A nanobody against a DUF222 domain-containing protein

The binder covers a surface of helices and adjoining loops, with both charged and nonpolar side chains, on a DUF222 domain-containing protein from Actinomycetes. All structures and binding effects here are computed; none has been measured.

Target sequence, possibly a single domain: MTSFAGWSAAELTALAKALHEARFAHEPNDSLVWQSPTVIDLHVAALQELERRRPRRPGSGAPSNGERWLRWRGRPEQEVVVRNLARDPELLQRCRDEGAPFVRALLRPFILEDADVDAILSQARATDRWPDGDADSDERTPAP

Starting nanobody: EVQLVESGGGLVQAGGSLRLSCVASGITSLGDYLAWYRQPPGNERDWVATIYRGSTRYADSVKGRFTVSRDNAKNTLYLQMNSLEPEDTATYYCWDMWGDIWGQGTLVTVSS

This is the structural model for those sequences.
Amino acid sequence: MTSFAGWSAAELTALAKALHEARFAHEPNDSLVWQSPTVIDLHVAALQELERRRPRRPGSGAPSNGERWLRWRGRPEQEVVVRNLARDPELLQRCRDEGAPFVRALLRPFILEDADVDAILSQARATDRWPDGDADSDERTPAP
Amino acid sequence: EVQLVESGGGLVQAGGSLRLSCVASGITSLGDYLAWYRQPPGNERDWVATIYRGSTRYADSVKGRFTVSRDNAKNTLYLQMNSLEPEDTATYYCWDMWGDIWGQGTLVTVSS
Repeated sequence: MTSFAGWSAAELTALAKALHEARFAHEPNDSLVWQSPTVIDLHVAALQELERRRPRRPGSGAPSNGERWLRWRGRPEQEVVVRNLARDPELLQRCRDEGAPFVRALLRPFILEDADVDAILSQARATDRWPDGDADSDERTPAP
Repeated sequence: EVQLVESGGGLVQAGGSLRLSCVASGITSLGDYLAWYRQPPGNERDWVATIYRGSTRYADSVKGRFTVSRDNAKNTLYLQMNSLEPEDTATYYCWDMWGDIWGQGTLVTVSS
């Protein structure tokens, strides 16, 4: 489906950055974009091609090649994802109903362990109870 | 050859402060998705802070004590570290996420 023959590494980096920003940098995000299988597939393919082209450098001190973009732990996108899921109760409910495989597919290219999925859903539920521009009650907070 | 160069590390007493700097060498500019990581002796490299398109994020262990910032005119990323604790002892690395470029690190030692 997607061929990157003839693309430079710089062009691929720009594409991957644009797709990453479109999916993960906005609040609220655009569900047509961030959930689109086509957008997700292209995002993943661009990153995979960049990793395939990367020179090996044993002993560099960097995280393992190819997986640095994919590991969920430590990613600042976590907070954005949690807040955007909290704004979409129907999607959040689907994440809970369909479970980890659905959440992992939604958040490709990130690699999530089961504990990561549980944390996202728990935090999004708590944040959903903070609808403060609008409504609800409360006492406050569980703070974010 | 393109490299990131960290500086500003050293030995400091607990409660003290340091400011780390990271610059790109050559003609390369730092991108807009930059991070600091640290590797305590004998441990894995852990995420510390990120700056991405003006937004900042911090690991819980440093929140309120560390501040990441950048100066686009100087093409420099900073990490201001206040109220340092012995557990902050580590080699600190900057990382340009999109360029997949790491620095060689600067050692911070916090003595009790």

Numbering is sequential along each chain. Every candidate is made from the running best and compared with it, and edits always refer to the binder.

1. What happens when Y33T puts a small side chain in CDR1? Result: The edit is predicted to impair binding. Y33 rests against target P76 and E77 and hydrogen-bonds to R75 and E77. Threonine keeps a hydroxyl but probably lacks the reach, although its placement is too uncertain to confirm this.

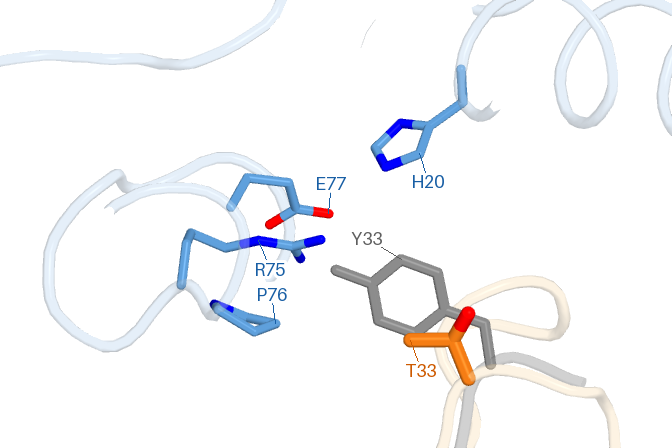
Y33T beside target R75, P76 and E77, with the old side chain gray, the new one orange and target residues blue. Each close-up shows one of several predicted models, with close polar atoms joined by dashes; the text goes by what most predictions agree on, which may be fewer bonds.

2. How does R57T in CDR2 fare? Result: It is predicted to improve binding and becomes the running best. Arginine touches target P76 and forms a salt bridge with E79. Threonine gives up that bridge but lies against G74, R75 and P76 and hydrogen-bonds to the G74 backbone. A short polar side chain seems to suit this stretch better.

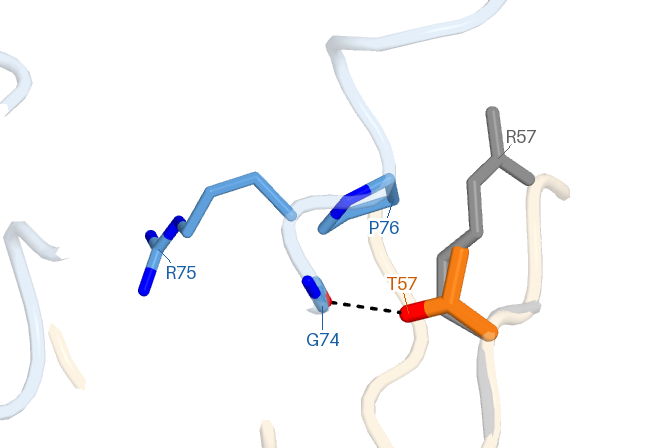
R57T near target G74, R75 and P76, with the old binder overlaid on the new pose.

3. What does R53H do in the same loop? Result: Predicted binding is essentially unchanged, so the running best stays. Arginine pairs with the charge of target E21 and touches A25, whereas histidine only grazes them. The salt bridge appears dispensable.

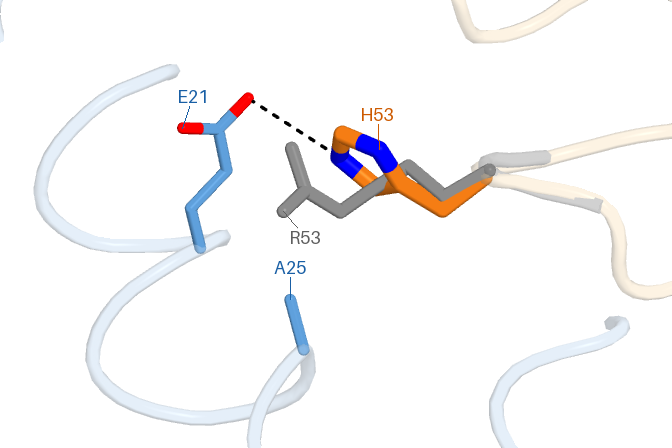
R53H beside target E21 and A25.

4. What about the neighboring edit, Y52D? Result: It is predicted to impair binding severely. The tyrosine ring lies against target H20, P76 and E77. No reliable pose emerges with aspartate, which removes the ring and may bring an unfavorable negative charge near target E21 and E77.

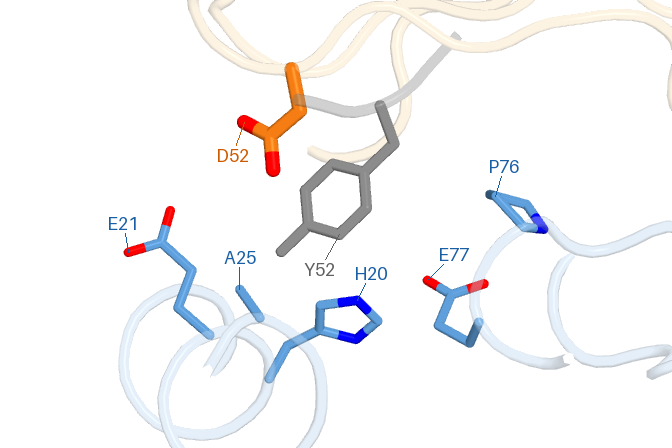
Y52D with target H20, E21, P76 and E77.

5. How does CDR3 respond to D100Y? Result: This candidate is predicted to impair binding greatly. Aspartate's salt bridge to target R54 gives way to a hydrogen bond with H20 and packing against L47 and L70. The binder shifts and gains framework contacts, but its Y52 leaves target H20 and E77, and its R53 loses the bridge to E21. The new contacts apparently cannot compensate.

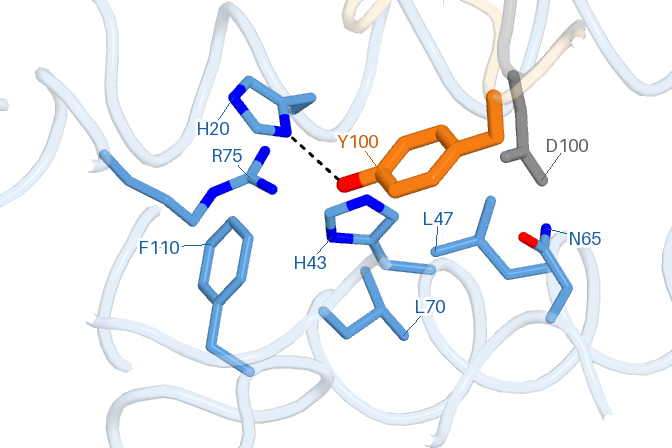
D100Y near target H20, L47 and L70, with the old binder overlaid on the new pose.

6. What follows from Y33R, a long, positive replacement? Result: The edit is predicted to impair binding sharply. Arginine might in principle pair with target E77, but the model cannot place this candidate reliably. Length and charge seem a poor substitute for tyrosine's ring and hydrogen bonds.

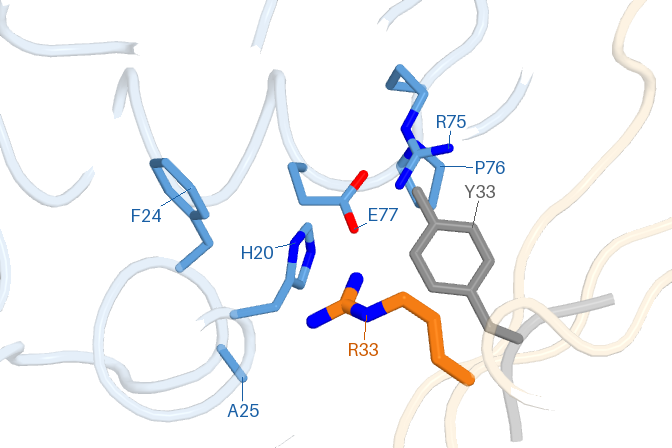
Y33R among target H20, R75, P76 and E77.

7. What is the effect of the nonpolar edit T57L? Result: Leucine is predicted to impair binding. It still covers target G74, R75 and P76 but cannot make threonine's hydrogen bond to the G74 backbone. Binder D32 gains a salt bridge to target K17, while binder Y52 and R53 lose some packing. The hydroxyl probably helps seat CDR2.

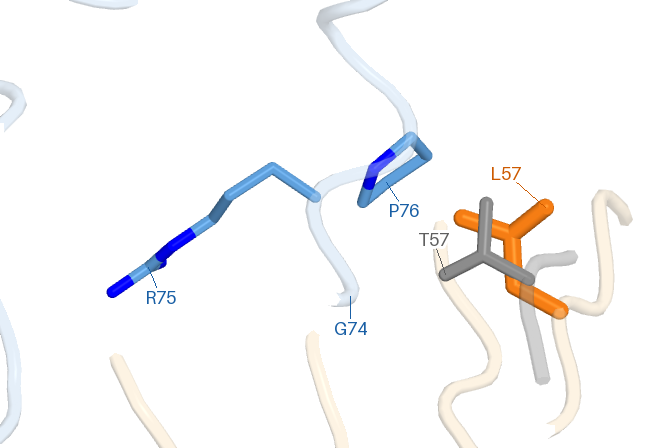
T57L against target G74, R75 and P76.

8. Where does R53V lead? Result: It is predicted to impair binding. Valine keeps no lasting hold on target E21 or A25, and binder R45 and W102 lose their contacts with the target's G61–P63 loop. Since histidine is tolerated without the salt bridge, losing that bridge alone does not explain the outcome.

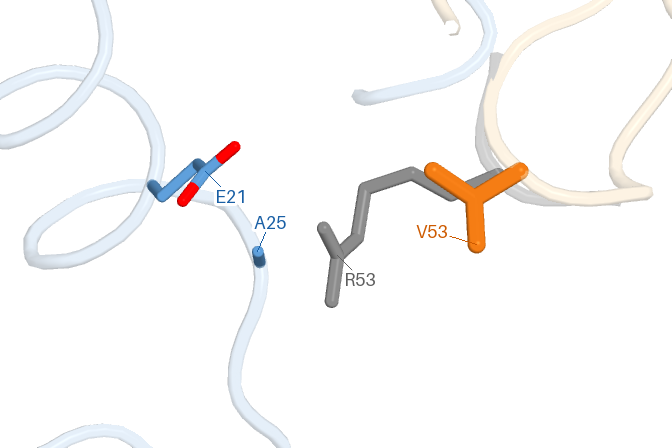
R53V near target E21 and A25.

9. What if Y33F removes only the hydroxyl? Result: Even this small edit is predicted to impair binding heavily. Phenylalanine retains a ring that could cover target P76, yet no dependable pose is found. This suggests that tyrosine's hydrogen bonding at target R75 and E77 is important.

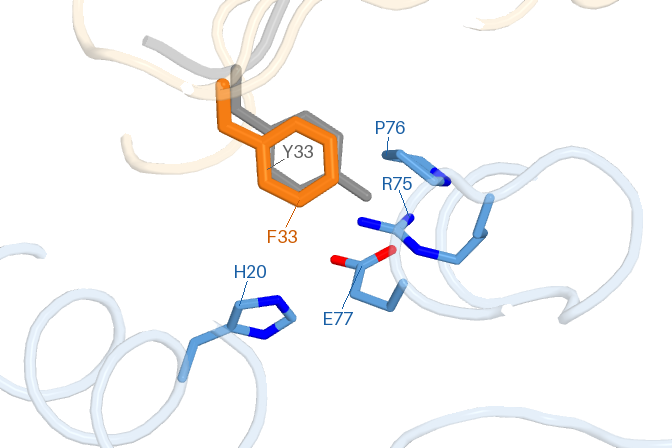
Y33F next to target R75, P76 and E77.

10. How does W95P at the base of CDR3 perform? Result: Proline is predicted to impair binding drastically. In the running best, W95 packs against target W69; after the edit, the pose is unresolved. Proline removes a broad aromatic surface and constrains the backbone, and either could be responsible.

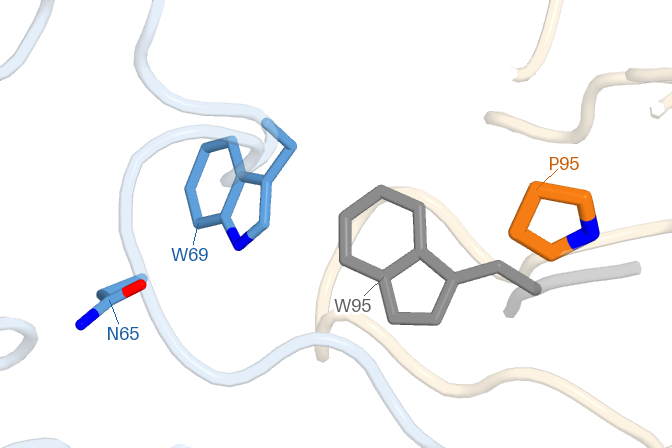
W95P with target N65 and W69.

11. What comes of Y33I, a branched, nonpolar replacement? Result: It is predicted to impair binding strongly, and the binder has no trustworthy placement. Isoleucine offers neither a flat ring for target P76 nor a hydroxyl for R75 and E77, so hydrophobic bulk alone seems insufficient.

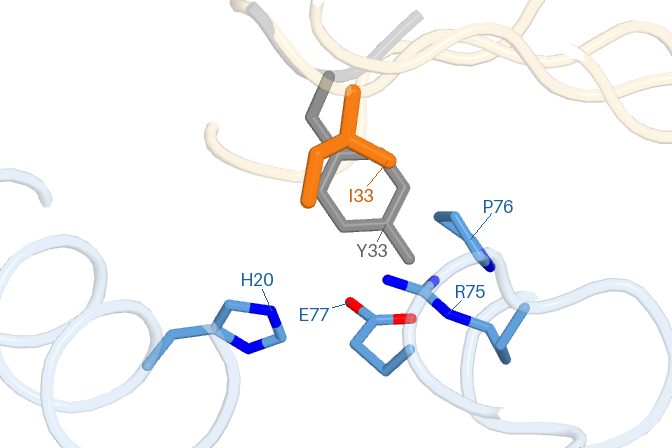
Y33I beside target R75, P76 and E77.

12. What does the neutral, polar edit D100Q bring? Result: This candidate is predicted to impair binding. Glutamine trades the salt bridge with target R54 for packing against L47, L50 and W69. The pose moves again, adding contacts elsewhere but pulling binder Y52 off target H20 and E77. Together with D100Y, this suggests that aspartate's charge helps position the binder.

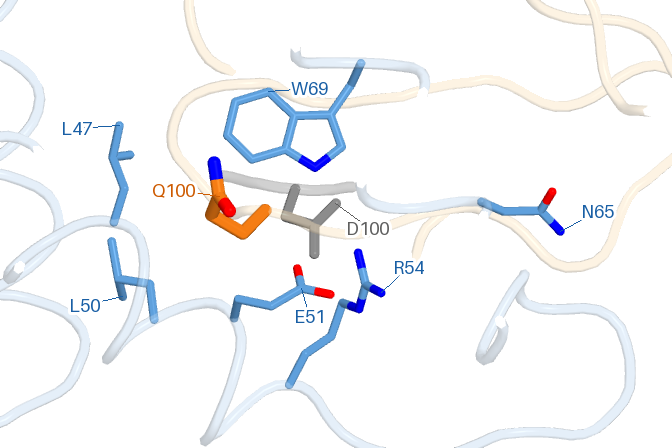
D100Q among target L47, L50, R54 and W69.

13. How does Y33S compare with the running best? Result: Serine is predicted to impair binding by a wide margin, leaving the pose uncertain. Like threonine, it holds its hydroxyl near the backbone, probably too far from target R75 and E77, and has no ring to cover P76.

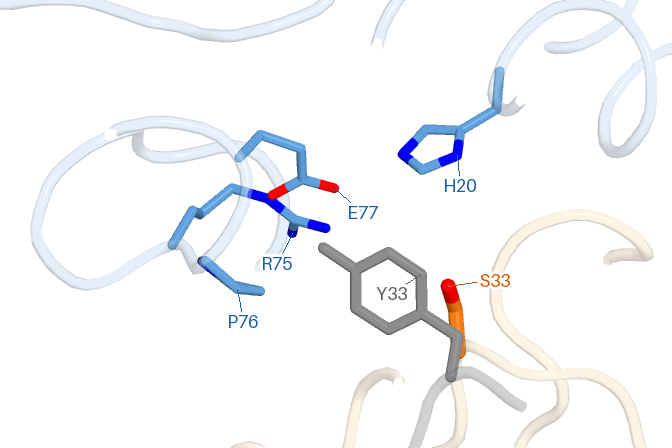
Y33S near target R75, P76 and E77.

14. What happens when Y52W and R53H are combined? Result: The pair is predicted to improve binding, and both edits enter the running best. Tryptophan keeps tyrosine's contacts with target H20, P76 and E77, extends to F24 and A25, and hydrogen-bonds to E21. Histidine replaces the E21 salt bridge with a hydrogen bond and packing. Binder D32 also gains a bridge to target K17, and binder W98 reaches target L47. Because R53H alone makes little difference, the larger ring is the likelier cause, though the edits may cooperate.

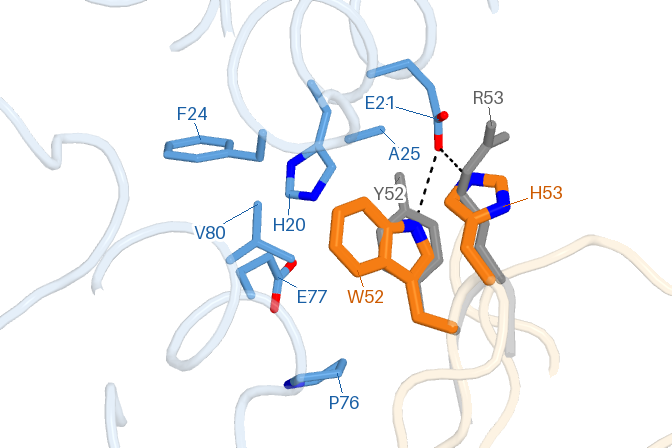
Y52W and R53H with target H20, E21, F24, A25, P76 and E77.

15. How does Y33I behave alongside the edited CDR2? Result: It is again predicted to impair binding severely. Isoleucine now touches target H20, but tyrosine's hydrogen bonds and packing at R75, P76 and E77 are gone. The new CDR2 contacts apparently cannot replace them.

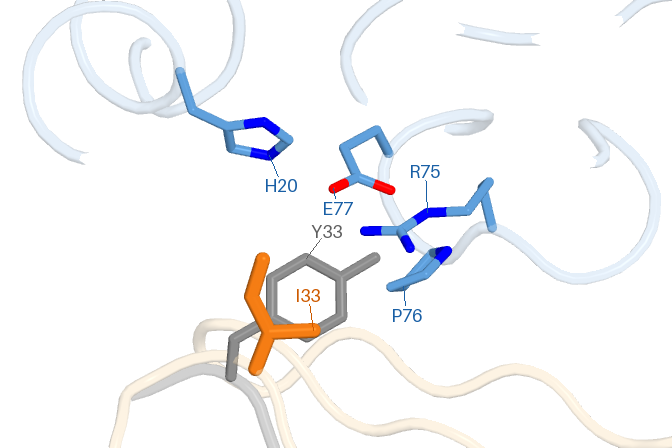
Y33I with target H20, R75, P76 and E77.

16. What does S55L do in CDR2? Result: Leucine is predicted to improve binding and joins the running best. Serine only brushes target P76, whereas leucine packs against it, plausibly burying more of the proline's nonpolar ring.

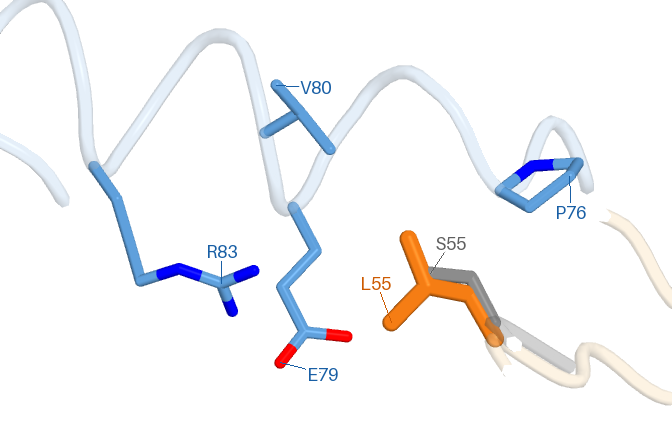
S55L near target P76, E79, V80 and R83.

The overall best design carries Y52W, R53H, S55L and R57T. It has a confidently modelled interface and is predicted to bind far better than the start.

Final nanobody: EVQLVESGGGLVQAGGSLRLSCVASGITSLGDYLAWYRQPPGNERDWVATIWHGLTTYADSVKGRFTVSRDNAKNTLYLQMNSLEPEDTATYYCWDMWGDIWGQGTLVTVSS

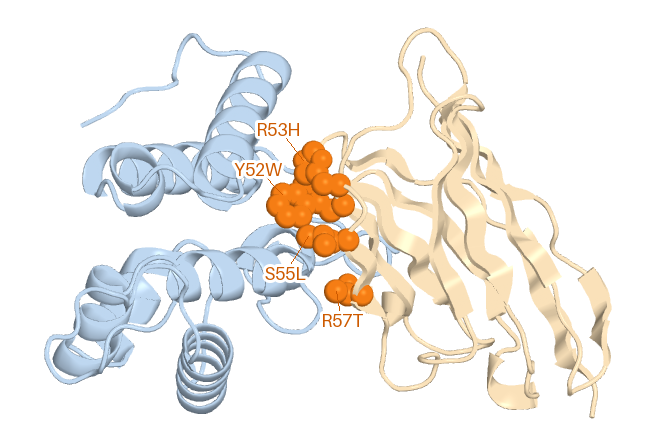
The final complex, with the target pale blue, the binder pale orange and the changed side chains as orange spheres.

What does this target want from a binder? The predictions favor surrounding target P76 with rings and nonpolar side chains while satisfying the polar groups nearby. That means tyrosine at binder position 33, a large aromatic at 52 that reaches target F24 and A25, leucine at 55, and threonine at 57 to bond with the target's G74 backbone. At binder position 53, histidine or arginine suits the area around target E21.

In CDR3, they favor W95, which ends up against target P63 and R68, and D100, whose charge pairs with target R54 and R68. Binder W98 also packs broadly, including against target H20 and W69, but no edit tests it.

The predictions argue against replacing binder Y33, even with phenylalanine, and against aspartate at 52, valine at 53, leucine at 57, proline at 95 or a neutral residue at 100. Extra contacts are not favored when they come with the loss of these anchoring interactions.